Q: The target is a KTSC domain-containing protein from an unclassified Mucilaginibacter: MPSTVIAHIGYDAETKKLTIVYVSGHTYVYHSVPETVYKDLKASRVKGRYLRFFVKDKYLFEKIASPVPIDTSPAT

The starting antibody Fv, numbered sequentially along each chain: VH: QVQLVQSGAEVKKPGSSVKVSCEASGVIFSTSDISWVRQAPGQGLEWMGGIEVSNGKTNYAQKFQGRVTITADGLTSTVYMELSRLRSEDTAVYFCARGLKASPYSPYVLYIWGQGTMVTVSA VL: DIQMTQSPSSLSASVGDRVTITCRASQSIDTSLNWYQQKPGKAPSLLIFSASRLQSGVPSRFSGSGSGTDFTLTISSLQPEDFATYYCQQNYDDRYTFGQGTKVEIK

Backbone model:
Amino acid sequence: MPSTVIAHIGYDAETKKLTIVYVSGHTYVYHSVPETVYKDLKASRVKGRYLRFFVKDKYLFEKIASPVPIDTSPAT
Amino acid sequence: QVQLVQSGAEVKKPGSSVKVSCEASGVIFSTSDISWVRQAPGQGLEWMGGIEVSNGKTNYAQKFQGRVTITADGLTSTVYMELSRLRSEDTAVYFCARGLKASPYSPYVLYIWGQGTMVTVSA
Amino acid sequence: DIQMTQSPSSLSASVGDRVTITCRASQSIDTSLNWYQQKPGKAPSLLIFSASRLQSGVPSRFSGSGSGTDFTLTISSLQPEDFATYYCQQNYDDRYTFGQGTKVEIK
Repeated sequence: MPSTVIAHIGYDAETKKLTIVYVSGHTYVYHSVPETVYKDLKASRVKGRYLRFFVKDKYLFEKIASPVPIDTSPAT
Repeated sequence: QVQLVQSGAEVKKPGSSVKVSCEASGVIFSTSDISWVRQAPGQGLEWMGGIEVSNGKTNYAQKFQGRVTITADGLTSTVYMELSRLRSEDTAVYFCARGLKASPYSPYVLYIWGQGTMVTVSA
Repeated sequence: DIQMTQSPSSLSASVGDRVTITCRASQSIDTSLNWYQQKPGKAPSLLIFSASRLQSGVPSRFSGSGSGTDFTLTISSLQPEDFATYYCQQNYDDRYTFGQGTKVEIK
């Protein structure tokens, strides 16, 4: 995938939602993620690899933002 | 507090139509996937169709193609299912359910369900 | 459409029993198979997705296995709250289909 560099990692311990924002602007919310997984991801020196092995394909997710062409309105 | 709250029970005559609503809260509605699943009394679950709210794309089970219409209203965060030309065998509880993905290329997994709406079709 | 066949249609079991429910697809669906639990008068709830992934909050006595056409839901030690109807459902294609259900009753 182009631009798999993580720009931001958010976590809501009450709802157990992990938010991953990529530098590309793609944003994913993973549901039912244990706080320990978030803490391990946050502490990892290789966050992209950690995400691939321990988050992707393990938790249900939704995509809540995608990049649009630069001349598009900021509706996202 | 993700919730799907459906409209109340309906009693309908054969040949008429019914429109059931499903109001979503605690979710991002504009990127939601909502499916409709029905269950006749004492029977199993039957998927009817669904909508991707972001682009309005609908998909219907072959059995219901031409009789079911699913729409979304972003102003009220509500999805509607309309079933036309009702028959007695359409008597069922109708559920809405919100989908999430297990992988980028798969369809949705129905993780949160509404409370159900009983529709009774009788002369 | 992809047909999903569950076996058995019903079973009687005692608390503490190991319960196995099978689901067969009419074609290969890889691991695109979900399991739902439904109690009388309630909406279904998700137990397992992707054949073997346990949904959050679901007790570890539930497990799923299989790929291709043959899938299994296992309850290792049946509890009183597990008496319900269980459905498998494929989401391999975009026209989802459910198995006919398996009712688990108190012996």

A: Every structure and binding effect here is a model's prediction, not a measurement.

Q: The first mutant changes heavy-chain threonine 31 to arginine, valine 109 to asparagine and tyrosine 111 to histidine, plus light-chain arginine 53 to glycine. The old residues respectively meet target Ile64, Leu60, His31 and, faintly, Asp57 and Lys58. How does it fare?

A: It scores far below the baseline, our running best, and has no reliable pose. Putting polar groups against the target's isoleucine and leucine may be costly.

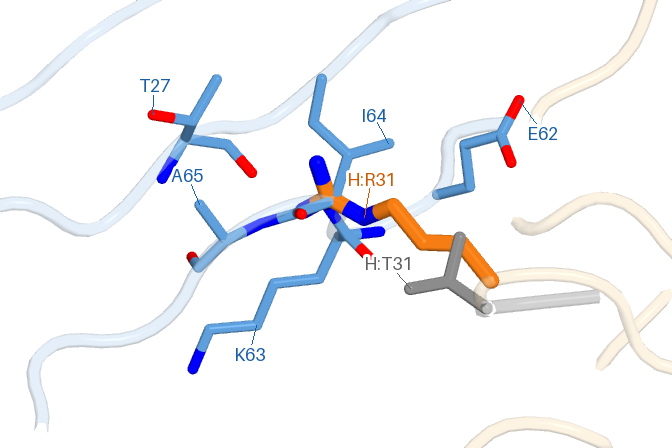
Heavy-chain threonine 31 to arginine, overlaid on the earlier pose near target Glu62 and Ile64, with the old side chain gray, the new orange and the target blue. In every panel, a dashed line is a polar contact in that particular model; a bond that most other predictions lack is treated as absent in the text.

Q: Heavy-chain Leu100 nestles against target His31, Leu60, Phe61 and Glu62. What about leucine 100 to isoleucine, with three edits at glancing contacts: heavy-chain serine 103 to methionine, light-chain arginine 53 to serine and light-chain serine 56 to methionine?

A: They are expected to hurt badly, and the binding mode becomes uncertain. Isoleucine branches nearer the backbone and may fit poorly, though no edit is isolated.

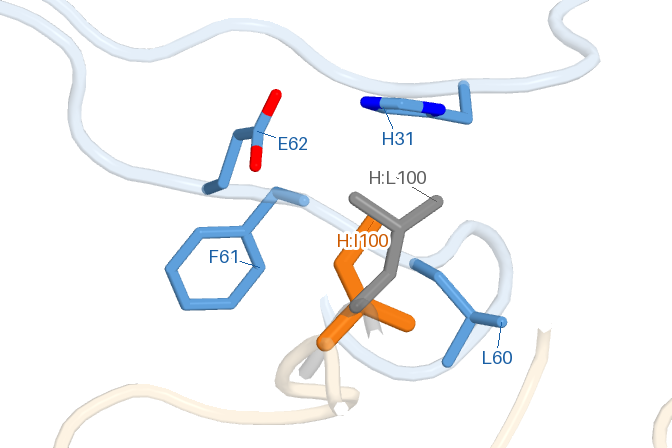
Heavy-chain leucine 100 to isoleucine, with target His31, Leu60, Phe61 and Glu62.

Q: And heavy-chain leucine 100 to tyrosine, with serine 103 to threonine, where the serine grazes target Asp57 and Phe61?

A: This mutant underperforms in silico. With no dependable pose, I can only suspect that the ring suits the site less well than leucine.

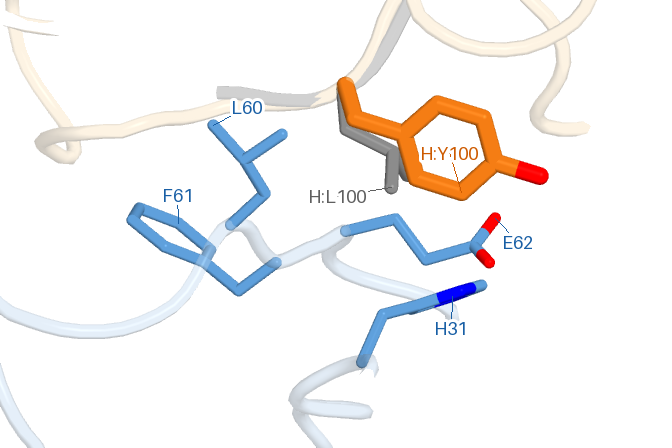
Heavy-chain leucine 100 to tyrosine, overlaid on the earlier pose near target His31 and Leu60.

Q: Heavy-chain Lys101 and Pro104 both lean on target Phe61, and Lys101 hydrogen-bonds to it backbone to backbone. What follows from lysine 101 to asparagine and proline 104 to alanine?

A: The pair is predicted to be deleterious, leaving the pose in doubt. Smaller side chains probably cover less of the ring, and losing proline may loosen CDR-H3.

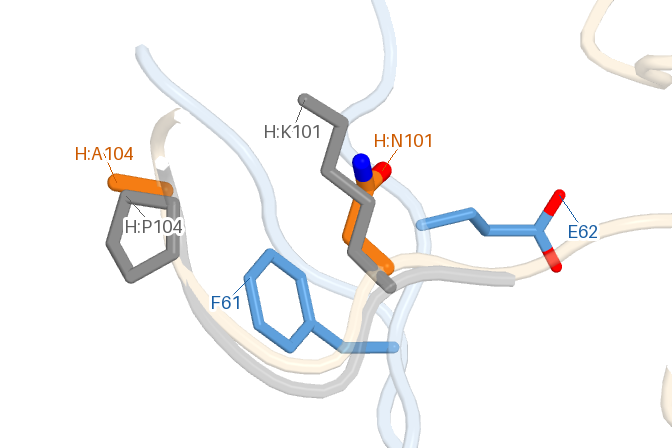
Heavy-chain lysine 101 to asparagine and proline 104 to alanine, beside target Phe61 and Glu62.

Q: Suppose that loop, which faces target Leu60 and Phe61, takes heavy-chain leucine 100 to proline, lysine 101 to serine, serine 103 to arginine and valine 109 to threonine?

A: It falls far below the baseline, without a trustworthy pose. Proline could distort the backbone beside the hydrogen bond, while serine and threonine offer less nonpolar surface.

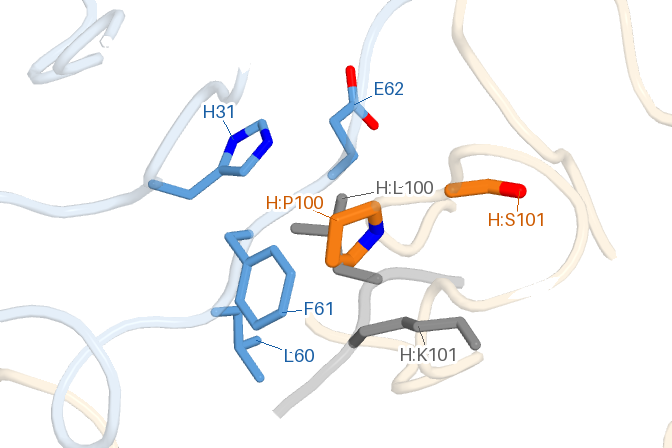
Heavy-chain leucine 100 to proline and lysine 101 to serine, near target Leu60 and Phe61.

Q: Heavy-chain Thr31 rests on target Ile64, and light-chain Ser56 skims target Ser32. What of threonine 31 to serine with serine 56 to proline?

A: This outperforms in silico and becomes the baseline. Heavy-chain Ser31 hydrogen-bonds to target Glu62, and light-chain Pro56 sits against target Ser32 and Tyr59. Either contact could contribute.

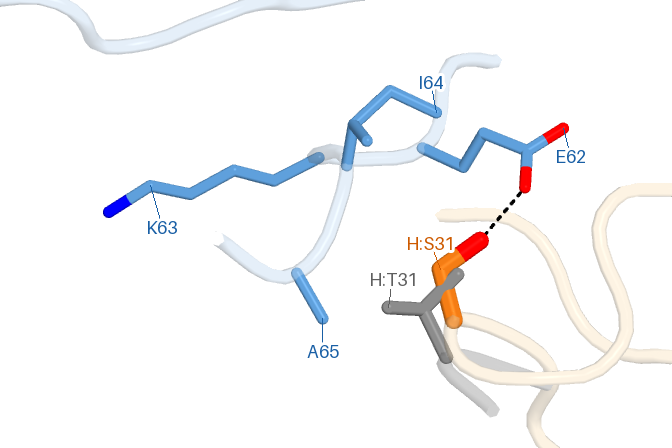
Heavy-chain threonine 31 to serine, near target Glu62 and Ile64.

Q: Next come heavy-chain serine 54 to threonine and serine 103 to threonine. The first has no lasting contact, and the second brushes target Phe61.

A: They are predicted to be neutral, so the baseline stays. Their contacts are unchanged. That tolerance points to heavy-chain Tyr100 as the likelier problem in the earlier pairing with Thr103.

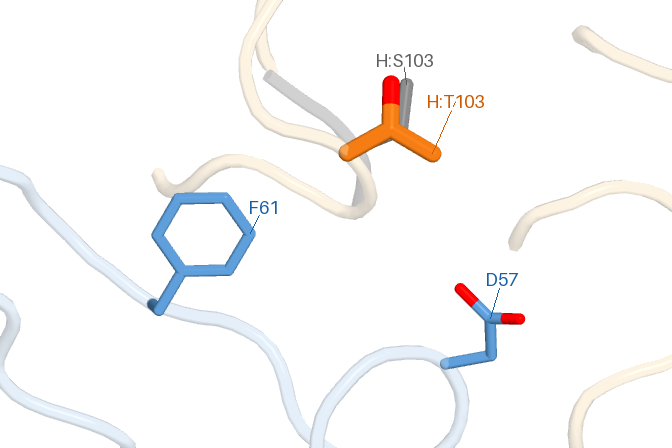
Heavy-chain serine 103 to threonine, near target Asp57 and Phe61.

Q: What about heavy-chain glycine 26 to asparagine, serine 30 to methionine and tyrosine 111 to aspartate, with light-chain proline 56 to alanine? Gly26's backbone bonds to target Lys17, Ser30 has no steady partner, Tyr111 grazes target His31 and Leu60, and Pro56 meets target Ser32 and Tyr59.

A: The mutant underperforms by a wide margin. The bond to target Lys17 and the packing on Tyr59 disappear. Target Glu62 also loses its hydrogen bond with heavy-chain Ser31 and its salt bridge with heavy-chain Arg98, suggesting a broadly disturbed interface.

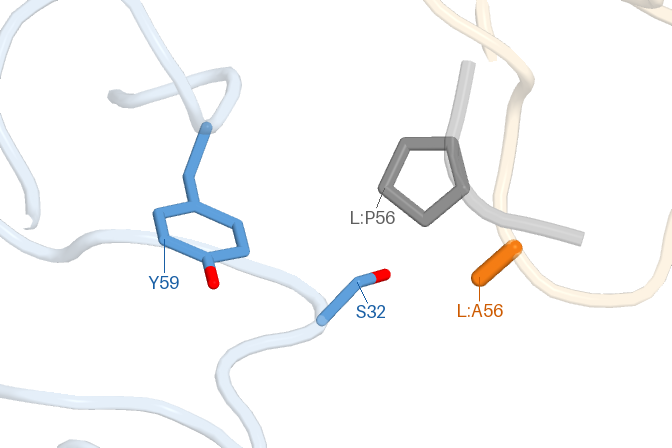
Light-chain proline 56 to alanine, beside target Ser32 and Tyr59.

Q: Heavy-chain Ala102 lightly touches target Asp57, Leu60 and Phe61. How does alanine 102 to arginine do, alongside heavy-chain tyrosine 111 to phenylalanine near target His31?

A: It is predicted to be strongly deleterious, and no convincing pose emerges. Arginine may be too bulky there, although the missing hydroxyl could also matter.

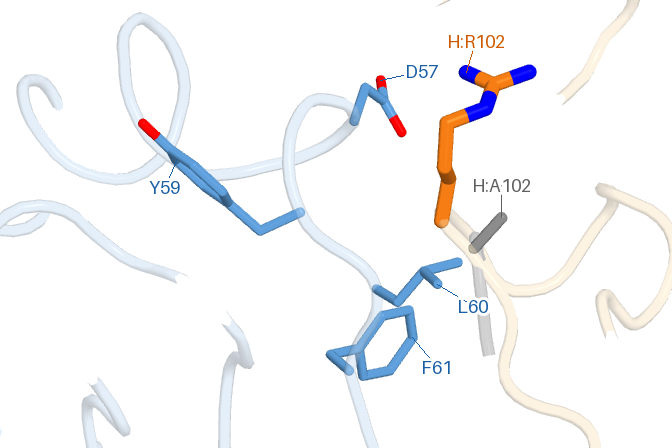
Heavy-chain alanine 102 to arginine, near target Asp57, Leu60 and Phe61.

Q: Heavy-chain Leu100 and the light-chain framework residue Phe49 both press on target Leu60. What happens with leucine 100 to methionine and phenylalanine 49 to glutamine?

A: That scores far below the baseline, and its placement is unclear. Flexible methionine and polar glutamine plausibly shelter the target leucine less well.

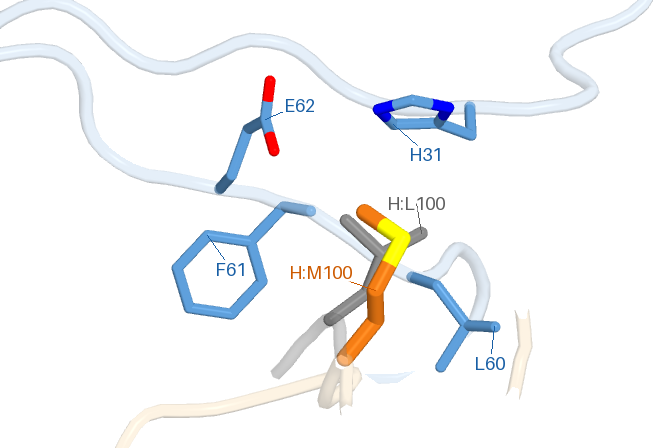
Heavy-chain leucine 100 to methionine, with target His31, Leu60, Phe61 and Glu62.

Q: Consider heavy-chain serine 103 to histidine, at the edge of target Phe61, and tyrosine 105 to serine, which starts without a steady contact.

A: The pair is expected to help and is carried forward. His103 only brushes target Asp57 and Phe61, and Ser105 finds no partner, but heavy-chain Tyr111 now settles against target His31. The benefit may be indirect, through loop shape.

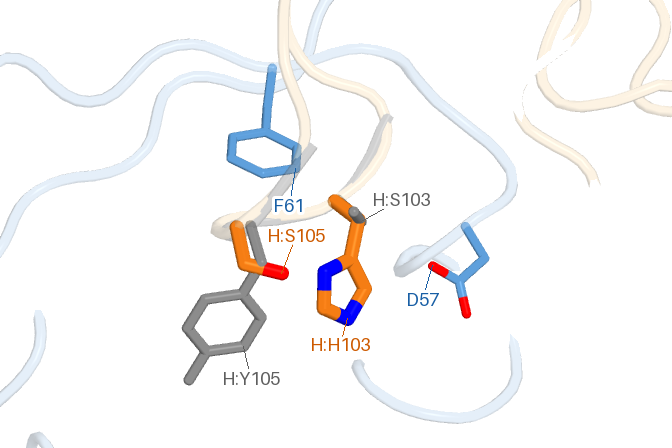
Heavy-chain serine 103 to histidine and tyrosine 105 to serine, with target Asp57 and Phe61.

Q: With heavy-chain Tyr111 on target His31 and light-chain Pro56 on target Ser32 and Tyr59, what of tyrosine 111 to tryptophan and proline 56 to serine?

A: In silico, it underperforms. Trp111 reaches both target His31 and Leu60, while Ser56 loses target Tyr59. The larger ring's extra contact brings no net gain in this pairing.

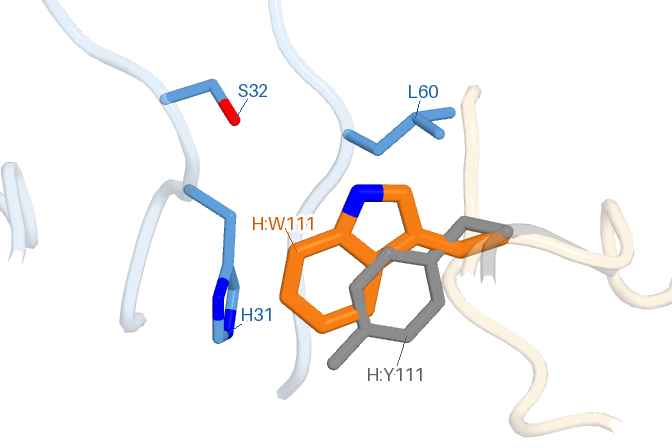
Heavy-chain tyrosine 111 to tryptophan, near target His31 and Leu60.

Q: Heavy-chain Ser31 bonds to target Glu62 and touches Ile64, while heavy-chain Leu100 keeps its usual partners. What about serine 31 to tyrosine with leucine 100 to tyrosine?

A: A large loss is predicted. Tyr31 lies on target Ile64 and Ala65 without the hydrogen bond. Tyr100 retains leucine's partners, but heavy-chain Tyr111 shifts from target His31 to Leu60, perhaps reflecting crowding.

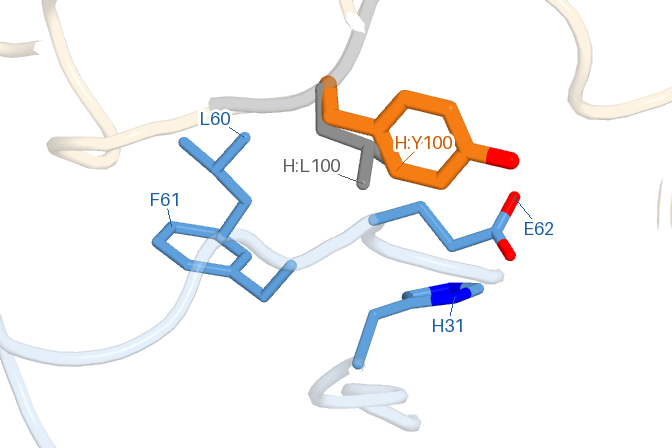
Heavy-chain leucine 100 to tyrosine, with target His31, Leu60, Phe61 and Glu62.

Q: Light-chain Arg53 now hydrogen-bonds to the backbone of target Asp57, which heavy-chain His103 grazes. How do arginine 53 to aspartate and histidine 103 to tyrosine fare?

A: They are expected to hurt. Tyr103 packs against target Asp57, but Asp53 loses the bond. Aspartate is normally no hydrogen-bond donor, and its charge may repel the target's aspartate.

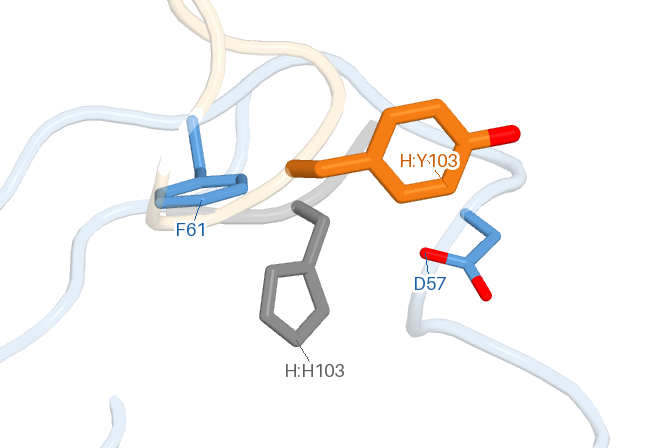
Heavy-chain histidine 103 to tyrosine, near target Asp57 and Phe61.

Q: Now take heavy-chain arginine 98 to isoleucine and lysine 101 to tyrosine, with light-chain arginine 53 to asparagine and proline 56 to serine. The old residues respectively salt-bridge target Glu62, hold Phe61, bond to Asp57 and touch Ser32 and Tyr59.

A: This scores above the baseline and replaces it. Heavy-chain Tyr101 keeps the backbone bond and packing with target Phe61 and adds Lys63. Light-chain Asn53, a donor like arginine, keeps the bond to target Asp57. Heavy-chain Val27 and Ile28 gain contacts with target Glu62, and heavy-chain Pro104 reaches target Tyr28.

These gains apparently outweigh losing the salt bridge, heavy-chain Ser31's hydrogen bond, and the packing of heavy-chain Tyr111 on target His31 and light-chain Pro56 on target Tyr59. No single edit can take the credit.

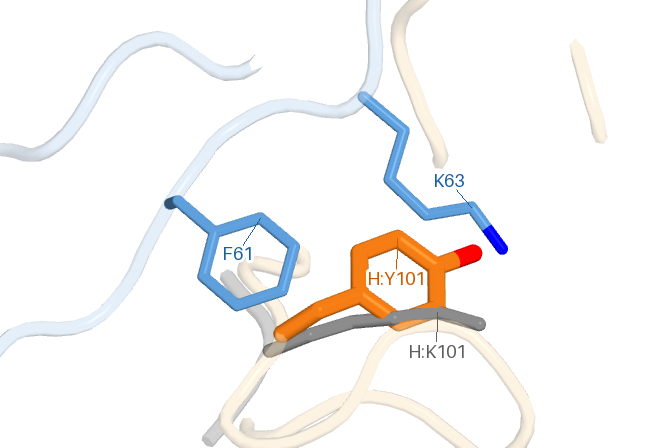
Heavy-chain lysine 101 to tyrosine, beside target Phe61 and Lys63.

Q: What about heavy-chain serine 31 to valine and tyrosine 101 to glutamate, with light-chain phenylalanine 49 to serine and serine 56 to threonine? These positions respectively touch target Ile64, Phe61 and Lys63, Leu60 and, faintly, Ser32.

A: The mutant scores far lower, with no credible pose. Stripping two aromatic rings from the target's Leu60–Phe61 patch is a likely cause.

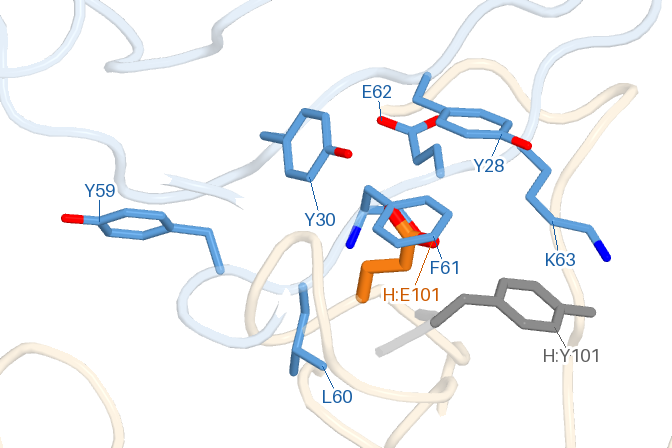
Heavy-chain tyrosine 101 to glutamate, overlaid on the earlier pose near target Phe61 and Lys63.

Q: And heavy-chain glutamate 52 to tyrosine with light-chain aspartate 93 to asparagine, where neither old residue steadily touches the target?

A: The prediction is neutral, and the baseline stands. Neither replacement finds a lasting contact, which probably explains it.

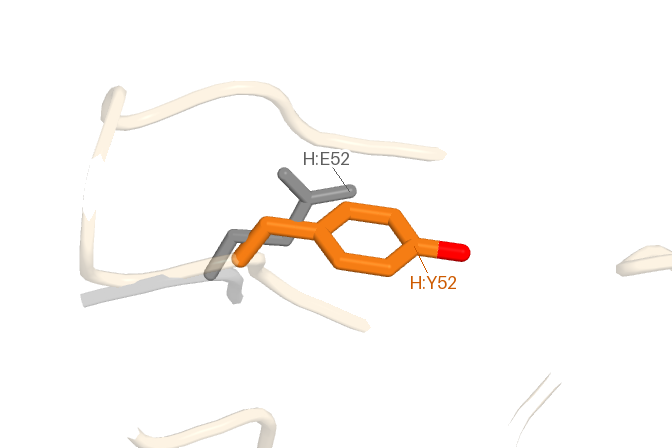
Heavy-chain glutamate 52 to tyrosine, with no target residue close enough to draw.

Q: Which design is best overall?

A: The one carrying heavy-chain Ser31, Ile98, Tyr101, His103 and Ser105 and light-chain Asn53, with light-chain position 56 back at serine. It scores far above the start, with moderate confidence in its predicted interface: VH: QVQLVQSGAEVKKPGSSVKVSCEASGVIFSSSDISWVRQAPGQGLEWMGGIEVSNGKTNYAQKFQGRVTITADGLTSTVYMELSRLRSEDTAVYFCAIGLYAHPSSPYVLYIWGQGTMVTVSA VL: DIQMTQSPSSLSASVGDRVTITCRASQSIDTSLNWYQQKPGKAPSLLIFSASNLQSGVPSRFSGSGSGTDFTLTISSLQPEDFATYYCQQNYDDRYTFGQGTKVEIK

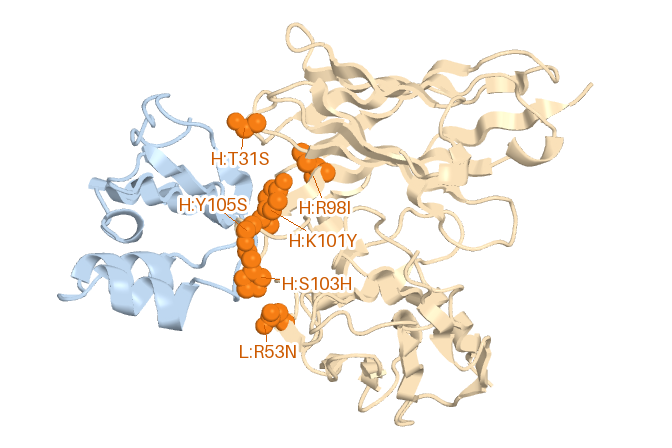
The final complex, with the target pale blue, the binder pale orange and side chains that differ from the start as orange spheres.

Q: What does this target want from a binder?

A: The predictions favor nonpolar cover for target Leu60 and Phe61: heavy-chain Leu100, Pro104, Val109 and Tyr111, light-chain Phe49, and a large side chain such as tyrosine at heavy-chain 101. They also favor backbone hydrogen bonds from heavy-chain 26, 28, 101 and 104 to target Lys17, Glu62, Phe61 and Lys63, respectively. Small serine suits heavy-chain 31 beside target Ile64, and a donor suits light-chain 53 facing target Asp57. The salt bridge to target Glu62 appears dispensable.

Although edits always come in groups, the predictions argue against replacing heavy-chain Leu100, putting small or polar residues on the hydrophobic patch, adding bulk at heavy-chain 31 or 102, and placing an acid at light-chain 53.